Target, a pentapeptide repeat protein from Actinomycetes: MYKTMPQSWATELAGKDISGKDMSNYDLTDINLEGSICKGCSFRGSMVAWANLKSADFTDADFTNAILSESDLRGATLTRANFTNAYLVPVTASPRQFSESTGWDASNAILYSP

Starting design, a 64-residue minibinder: NEEERLLDERIKLMKQARDKFGKSEIVKNLQERVDEIEAQAGKELSGEEVLRVQIEVIKETLKQ

The site lay on the target's loops and included W50 with D30, a charged stretch of E70, D72 and R74, and the C-terminal Y112, S113 and P114. The binder met it mostly with helix 1, while its Q54 on helix 3 hydrogen-bonded to target Y112. All structures and binding outcomes here were estimated by computation, and none was measured.

The first mutant, E3I+R18T on helix 1, was predicted to be tolerated, ranking about level with the start, which remained the incumbent. Position 3 lost its contact with target P114, and T18 stayed against target W50 but gave up arginine's salt bridge to D30. The binder also adopted a different pose, so this said little about what those contacts were worth in the original one.

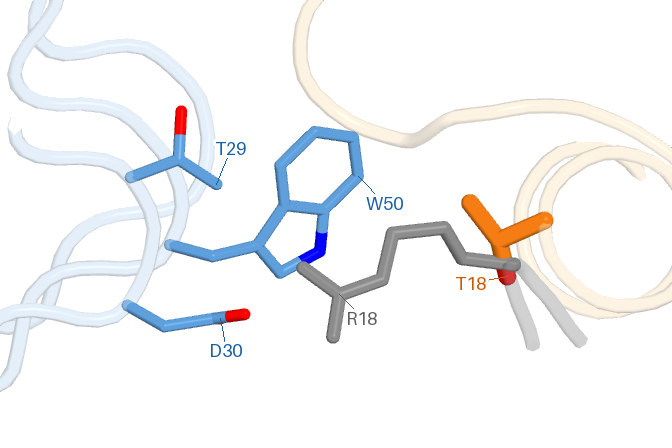
R18T near target T29, D30 and W50, with the old side chain gray, the new one orange and target residues blue. Here and below, any dashes link polar atoms that lie close in one sampled model; the text follows the consensus of the predictions, so the two can differ.

L7S ranked worse. On helix 1, the leucine had nestled among target R74, T92, Y112 and P114, and with serine the binder could not be placed reliably. A small polar side chain probably could not replace that nonpolar packing.

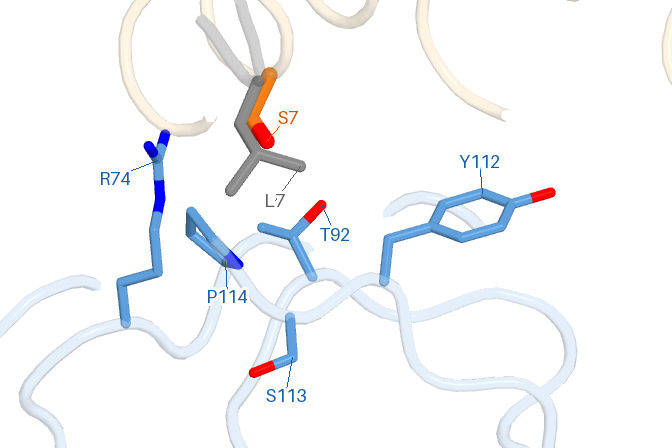
L7S among target R74, T92, Y112, S113 and P114.

E38Y+Q54L was expected to hurt binding. Binder E38 on helix 2 had only grazed target Y112, whereas Q54 had made a hydrogen bond to it that leucine cannot form. The mutant's pose was uncertain, and either mutation could have been responsible.

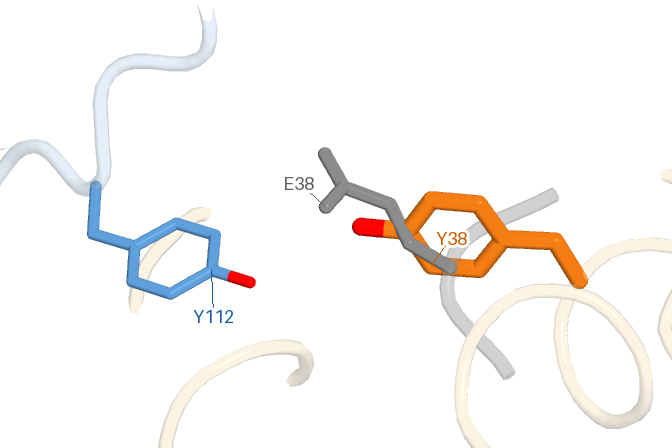
E38Y beside target Y112, overlaid on the earlier pose.

I11L+G47Q came out ahead in the prediction and became the incumbent. On helix 1, L11 rested against target D72 as isoleucine had. On helix 3, glycine had made no lasting contact, but Q47 lay against target Y112 and hydrogen-bonded to the backbone of S113. That added reach plausibly outweighed binder E3 slipping off target P114, although the leucine may also have contributed.

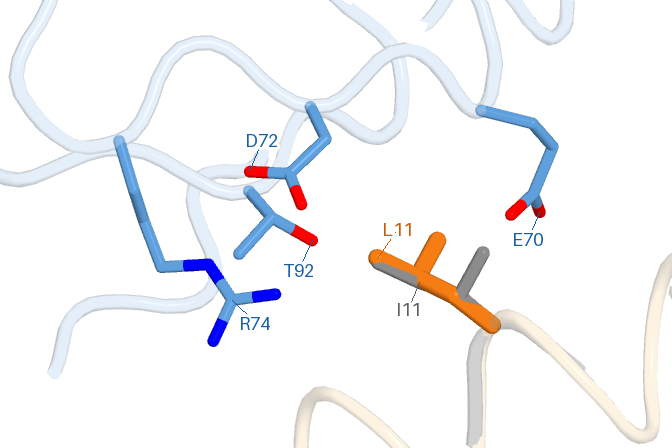
I11L facing target E70, D72, R74 and T92.

E3T+R10M was predicted to be severely damaging. Binder E3 had merely brushed target S113, but R10 on helix 1 had formed a salt bridge with target E70 while leaning on Y112. No dependable pose emerged. Methionine is long but uncharged, which made the loss of the charge pair the likelier cause.

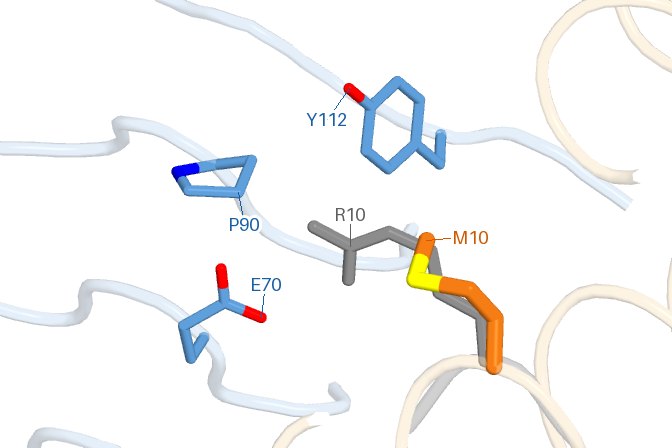
R10M near target E70, P90 and Y112, overlaid on the earlier pose.

M14V+Q47Y ranked far worse, leaving the binder's placement unresolved. M14 on helix 1 had lain against target W50, which a short, branched valine might not reach. Tyrosine at 47 might have been too bulky to reproduce glutamine's fit with target Y112 and the S113 backbone.

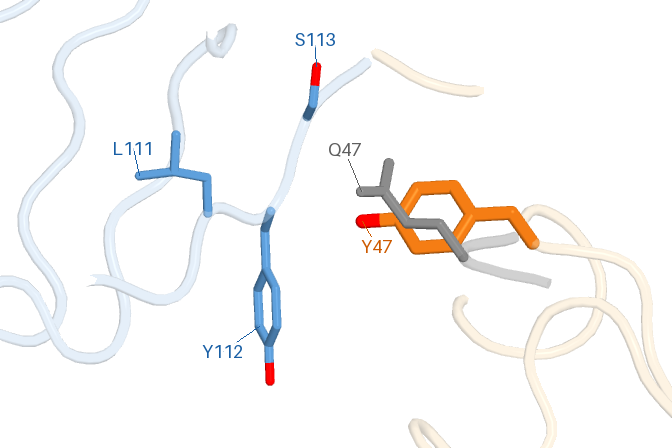
Q47Y beside target L111, Y112 and S113.

E4D+Q47D fell far behind in the prediction. On helix 1, E4 had touched target P114 and formed a salt bridge with R74. D4 left the proline but kept the bridge and added a backbone hydrogen bond to R74. D47 lost glutamine's hold on target Y112 and S113, suggesting that aspartate was too short or too charged for that spot.

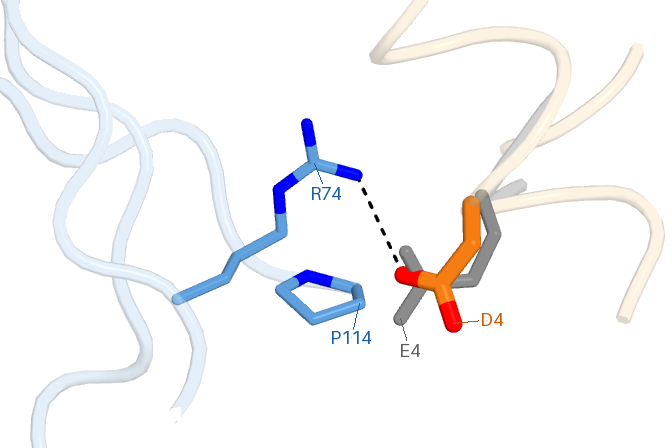
E4D with target R74 and P114.

R18I+K23V was predicted to impair binding sharply. Binder R18 had paired with target D30 and pressed against W50, a ring that K23 on helix 2 only skimmed. The replacements removed both charge and length near the tryptophan, a possible explanation in combination, though the modelled complex was too uncertain to show it.

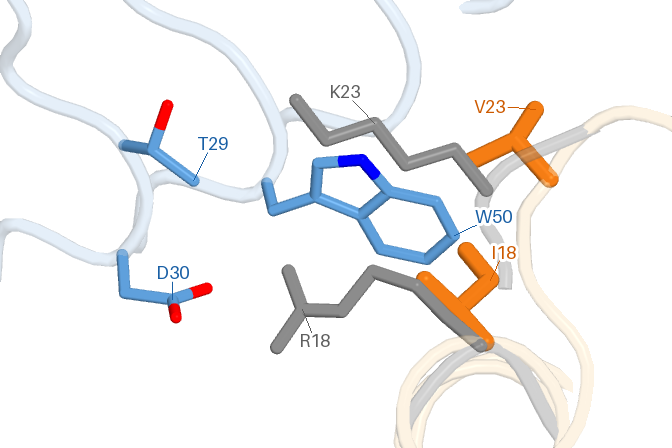
R18I+K23V near target T29, D30 and W50, overlaid on the earlier pose.

R18D+L51Y also ranked much worse and gave no trustworthy pose. Aspartate would have put a negative charge near target D30, where arginine had supplied a positive one. On helix 3, L51 had sat against target Y112, and a larger ring may have crowded it.

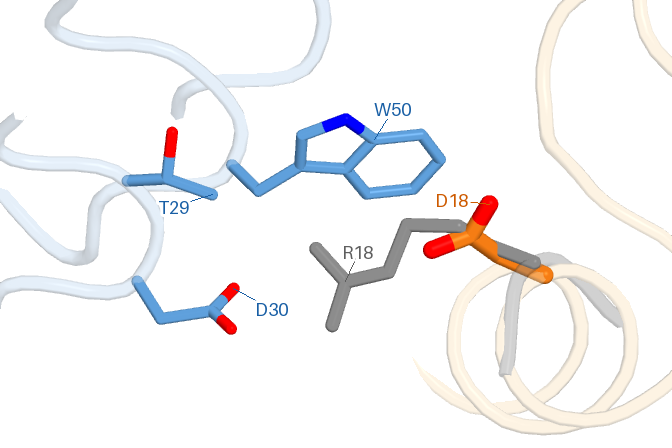
R18D near target T29, D30 and W50, overlaid on the earlier pose.

E3Q+E4D was predicted to be strongly advantageous, and both mutations joined the incumbent. Q3 settled against target P114, where glutamate had only brushed S113, and D4 kept the salt bridge to target R74 while giving up P114. A neutral residue at 3 may have suited the proline better, but neither mutation was tested alone. Finding E4D here also pointed to Q47D as the problem in the earlier pairing.

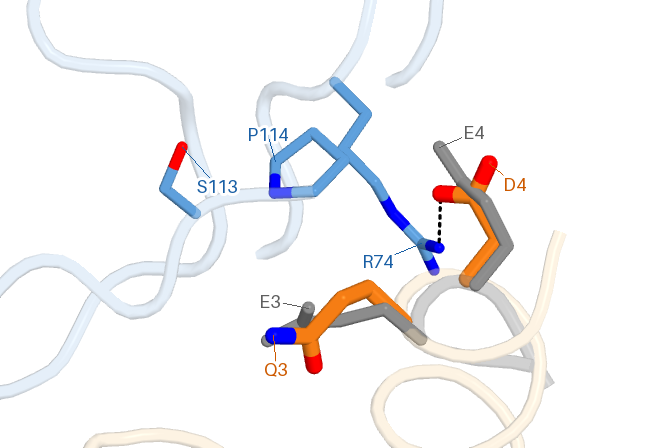
E3Q+E4D with target R74, S113 and P114.

Q54N made little difference to the ranking and was not kept. The shorter amide no longer hydrogen-bonded to target Y112, so that bond appeared dispensable in this background.

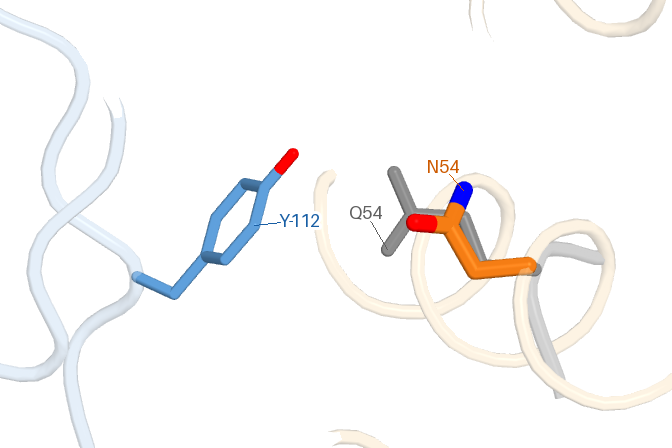
Q54N beside target Y112.

L11Q+R18Y was expected to hurt badly. Q11 stayed against target D72 and gained hydrogen bonds to D72 and R74, while Y18 remained on target W50 and swapped the D30 salt bridge for a hydrogen bond. Elsewhere, binder K15 left W50, Q47 drew against target S113, and binder D8 moved clear of the like-charged D72. Several of these shifts looked favorable, so the contacts did not readily explain so large a drop.

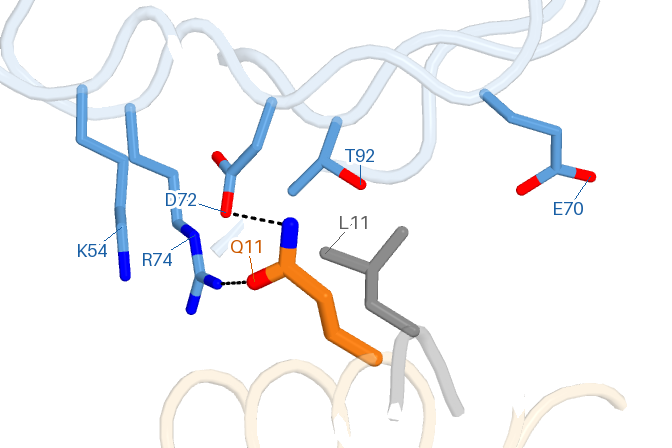
L11Q facing target K54, E70, D72, R74 and T92.

K23E was predicted to improve binding and was carried into the incumbent. By then the helix 2 lysine lay against target W50, and glutamate kept that contact while adding a hydrogen bond. A carboxylate can accept a bond from the indole NH and lysine cannot, a likely reason for this single mutation's gain.

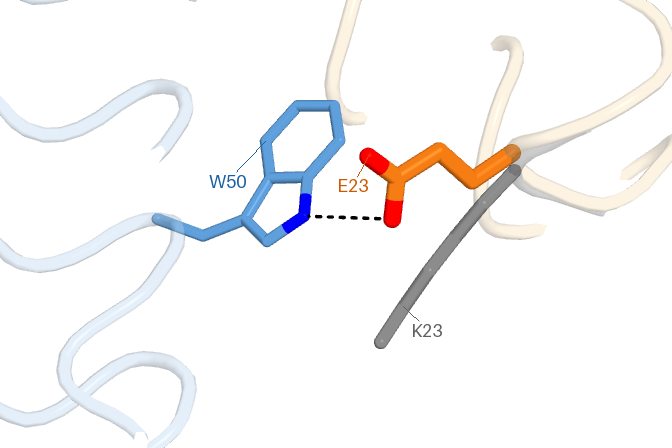
K23E beside target W50.

L7D+K15F came out far behind in the prediction, with no credible placement. Aspartate brought a charge into the space leucine had filled among target R74, T92, Y112 and P114. On the same helix, K15 had touched target W50 and by now paired with D30, a salt bridge that phenylalanine could not make.

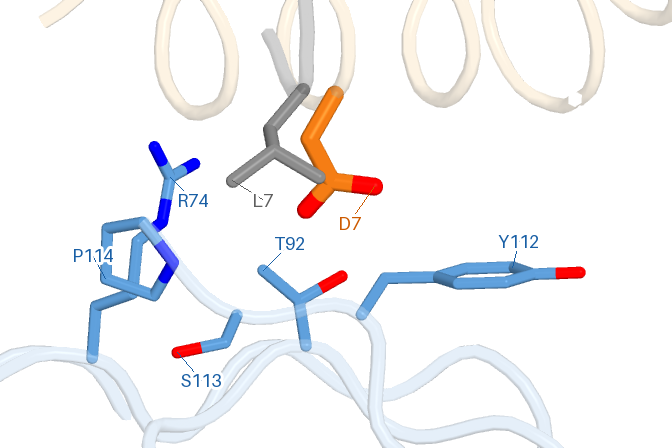
L7D among target R74, T92, Y112, S113 and P114, overlaid on the earlier pose.

Q3L+Q47D ranked worse than the incumbent. L3 stayed against target P114 as glutamine had, but D47 again lost both the contact with target Y112 and the hydrogen bond to the S113 backbone. Binder L51 also came away from Y112. Since position 3 kept its partner, the loss of these helix 3 contacts was the more likely cause.

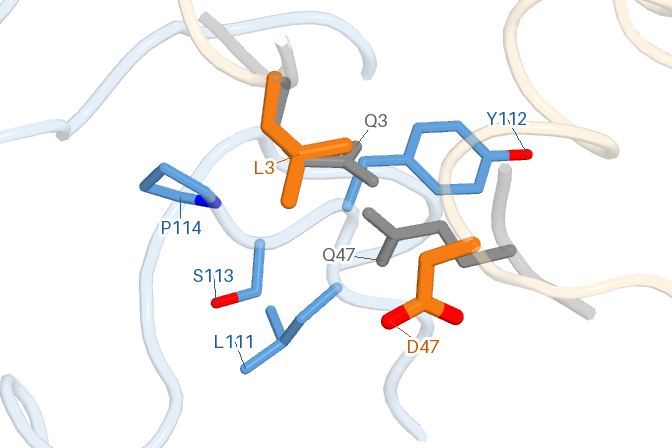
Q3L+Q47D with target L111, Y112, S113 and P114.

For R10F+M14L, the predicted damage was large. Phenylalanine could not replace the salt bridge from binder R10 to target E70, and leucine may have fitted target W50 less well than the flexible methionine. The pose was unreliable, and the two effects could not be separated.

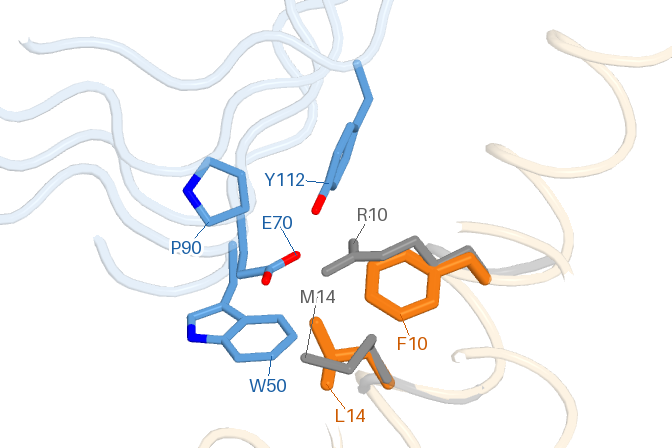
R10F+M14L near target W50, E70, P90 and Y112, overlaid on the earlier pose.

L7E+R18N was predicted to impair binding severely, and the binder's position could not be pinned down. Glutamate could in principle pair with target R74, but it was probably a poor substitute for leucine's packing against that residue, T92, Y112 and P114. At 18, a short, neutral asparagine could not form the salt bridge to target D30 and offered less surface to W50.

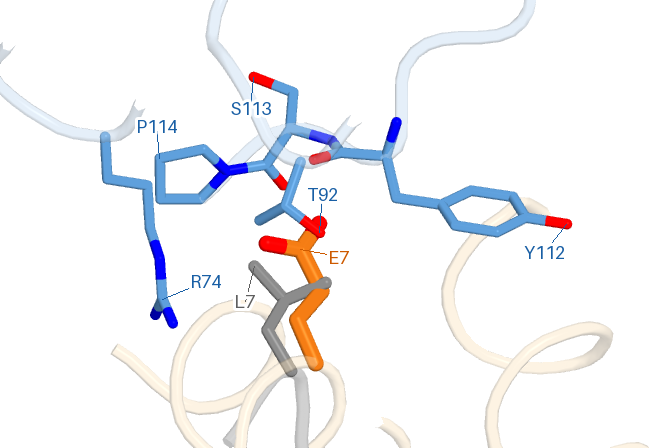
L7E among target R74, T92, Y112, S113 and P114, overlaid on the earlier pose.

The best design overall carried E3Q+E4D+I11L+K23E+G47Q. It ranked far better than the start, and its interface was predicted with confidence.

Final design: NEQDRLLDERLKLMKQARDKFGESEIVKNLQERVDEIEAQAGKELSQEEVLRVQIEVIKETLKQ

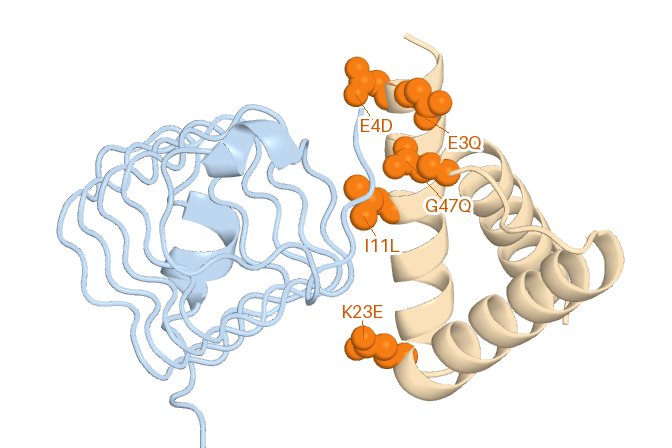
The final complex, with the target pale blue, the binder pale orange and the side chains that differ from the start as orange spheres.

The predictions favored a binder whose helix 1 combined nonpolar packing with matched charges. That meant leucine at 7 among target R74, T92, Y112 and P114, leucine at 11 against D72, and methionine at 14 on W50. Around these sat arginine at 10 for target E70, acidic residues at 4 and 8 for R74, and long, positive side chains at 15 and 18 that lay on W50 while reaching D30. At the edges, the preferred binder residues were glutamine at 3 against target P114, glutamate at 23 to hydrogen-bond to W50, and glutamine at 47 to engage Y112 and the S113 backbone, with leucine at 51 also on the tyrosine. The hydrogen bond from binder Q54 seemed optional.

The predictions argued against polar or acidic residues at binder position 7, loss of the positive charge at 10, branched replacements at 14, and aspartate or tyrosine at 47. Replacing binder R18 was tolerated only in a mutant that adopted a different pose. Most of these preferences came from paired mutations, so the clearest evidence for individual residues was for leucine at 7 and glutamate at 23.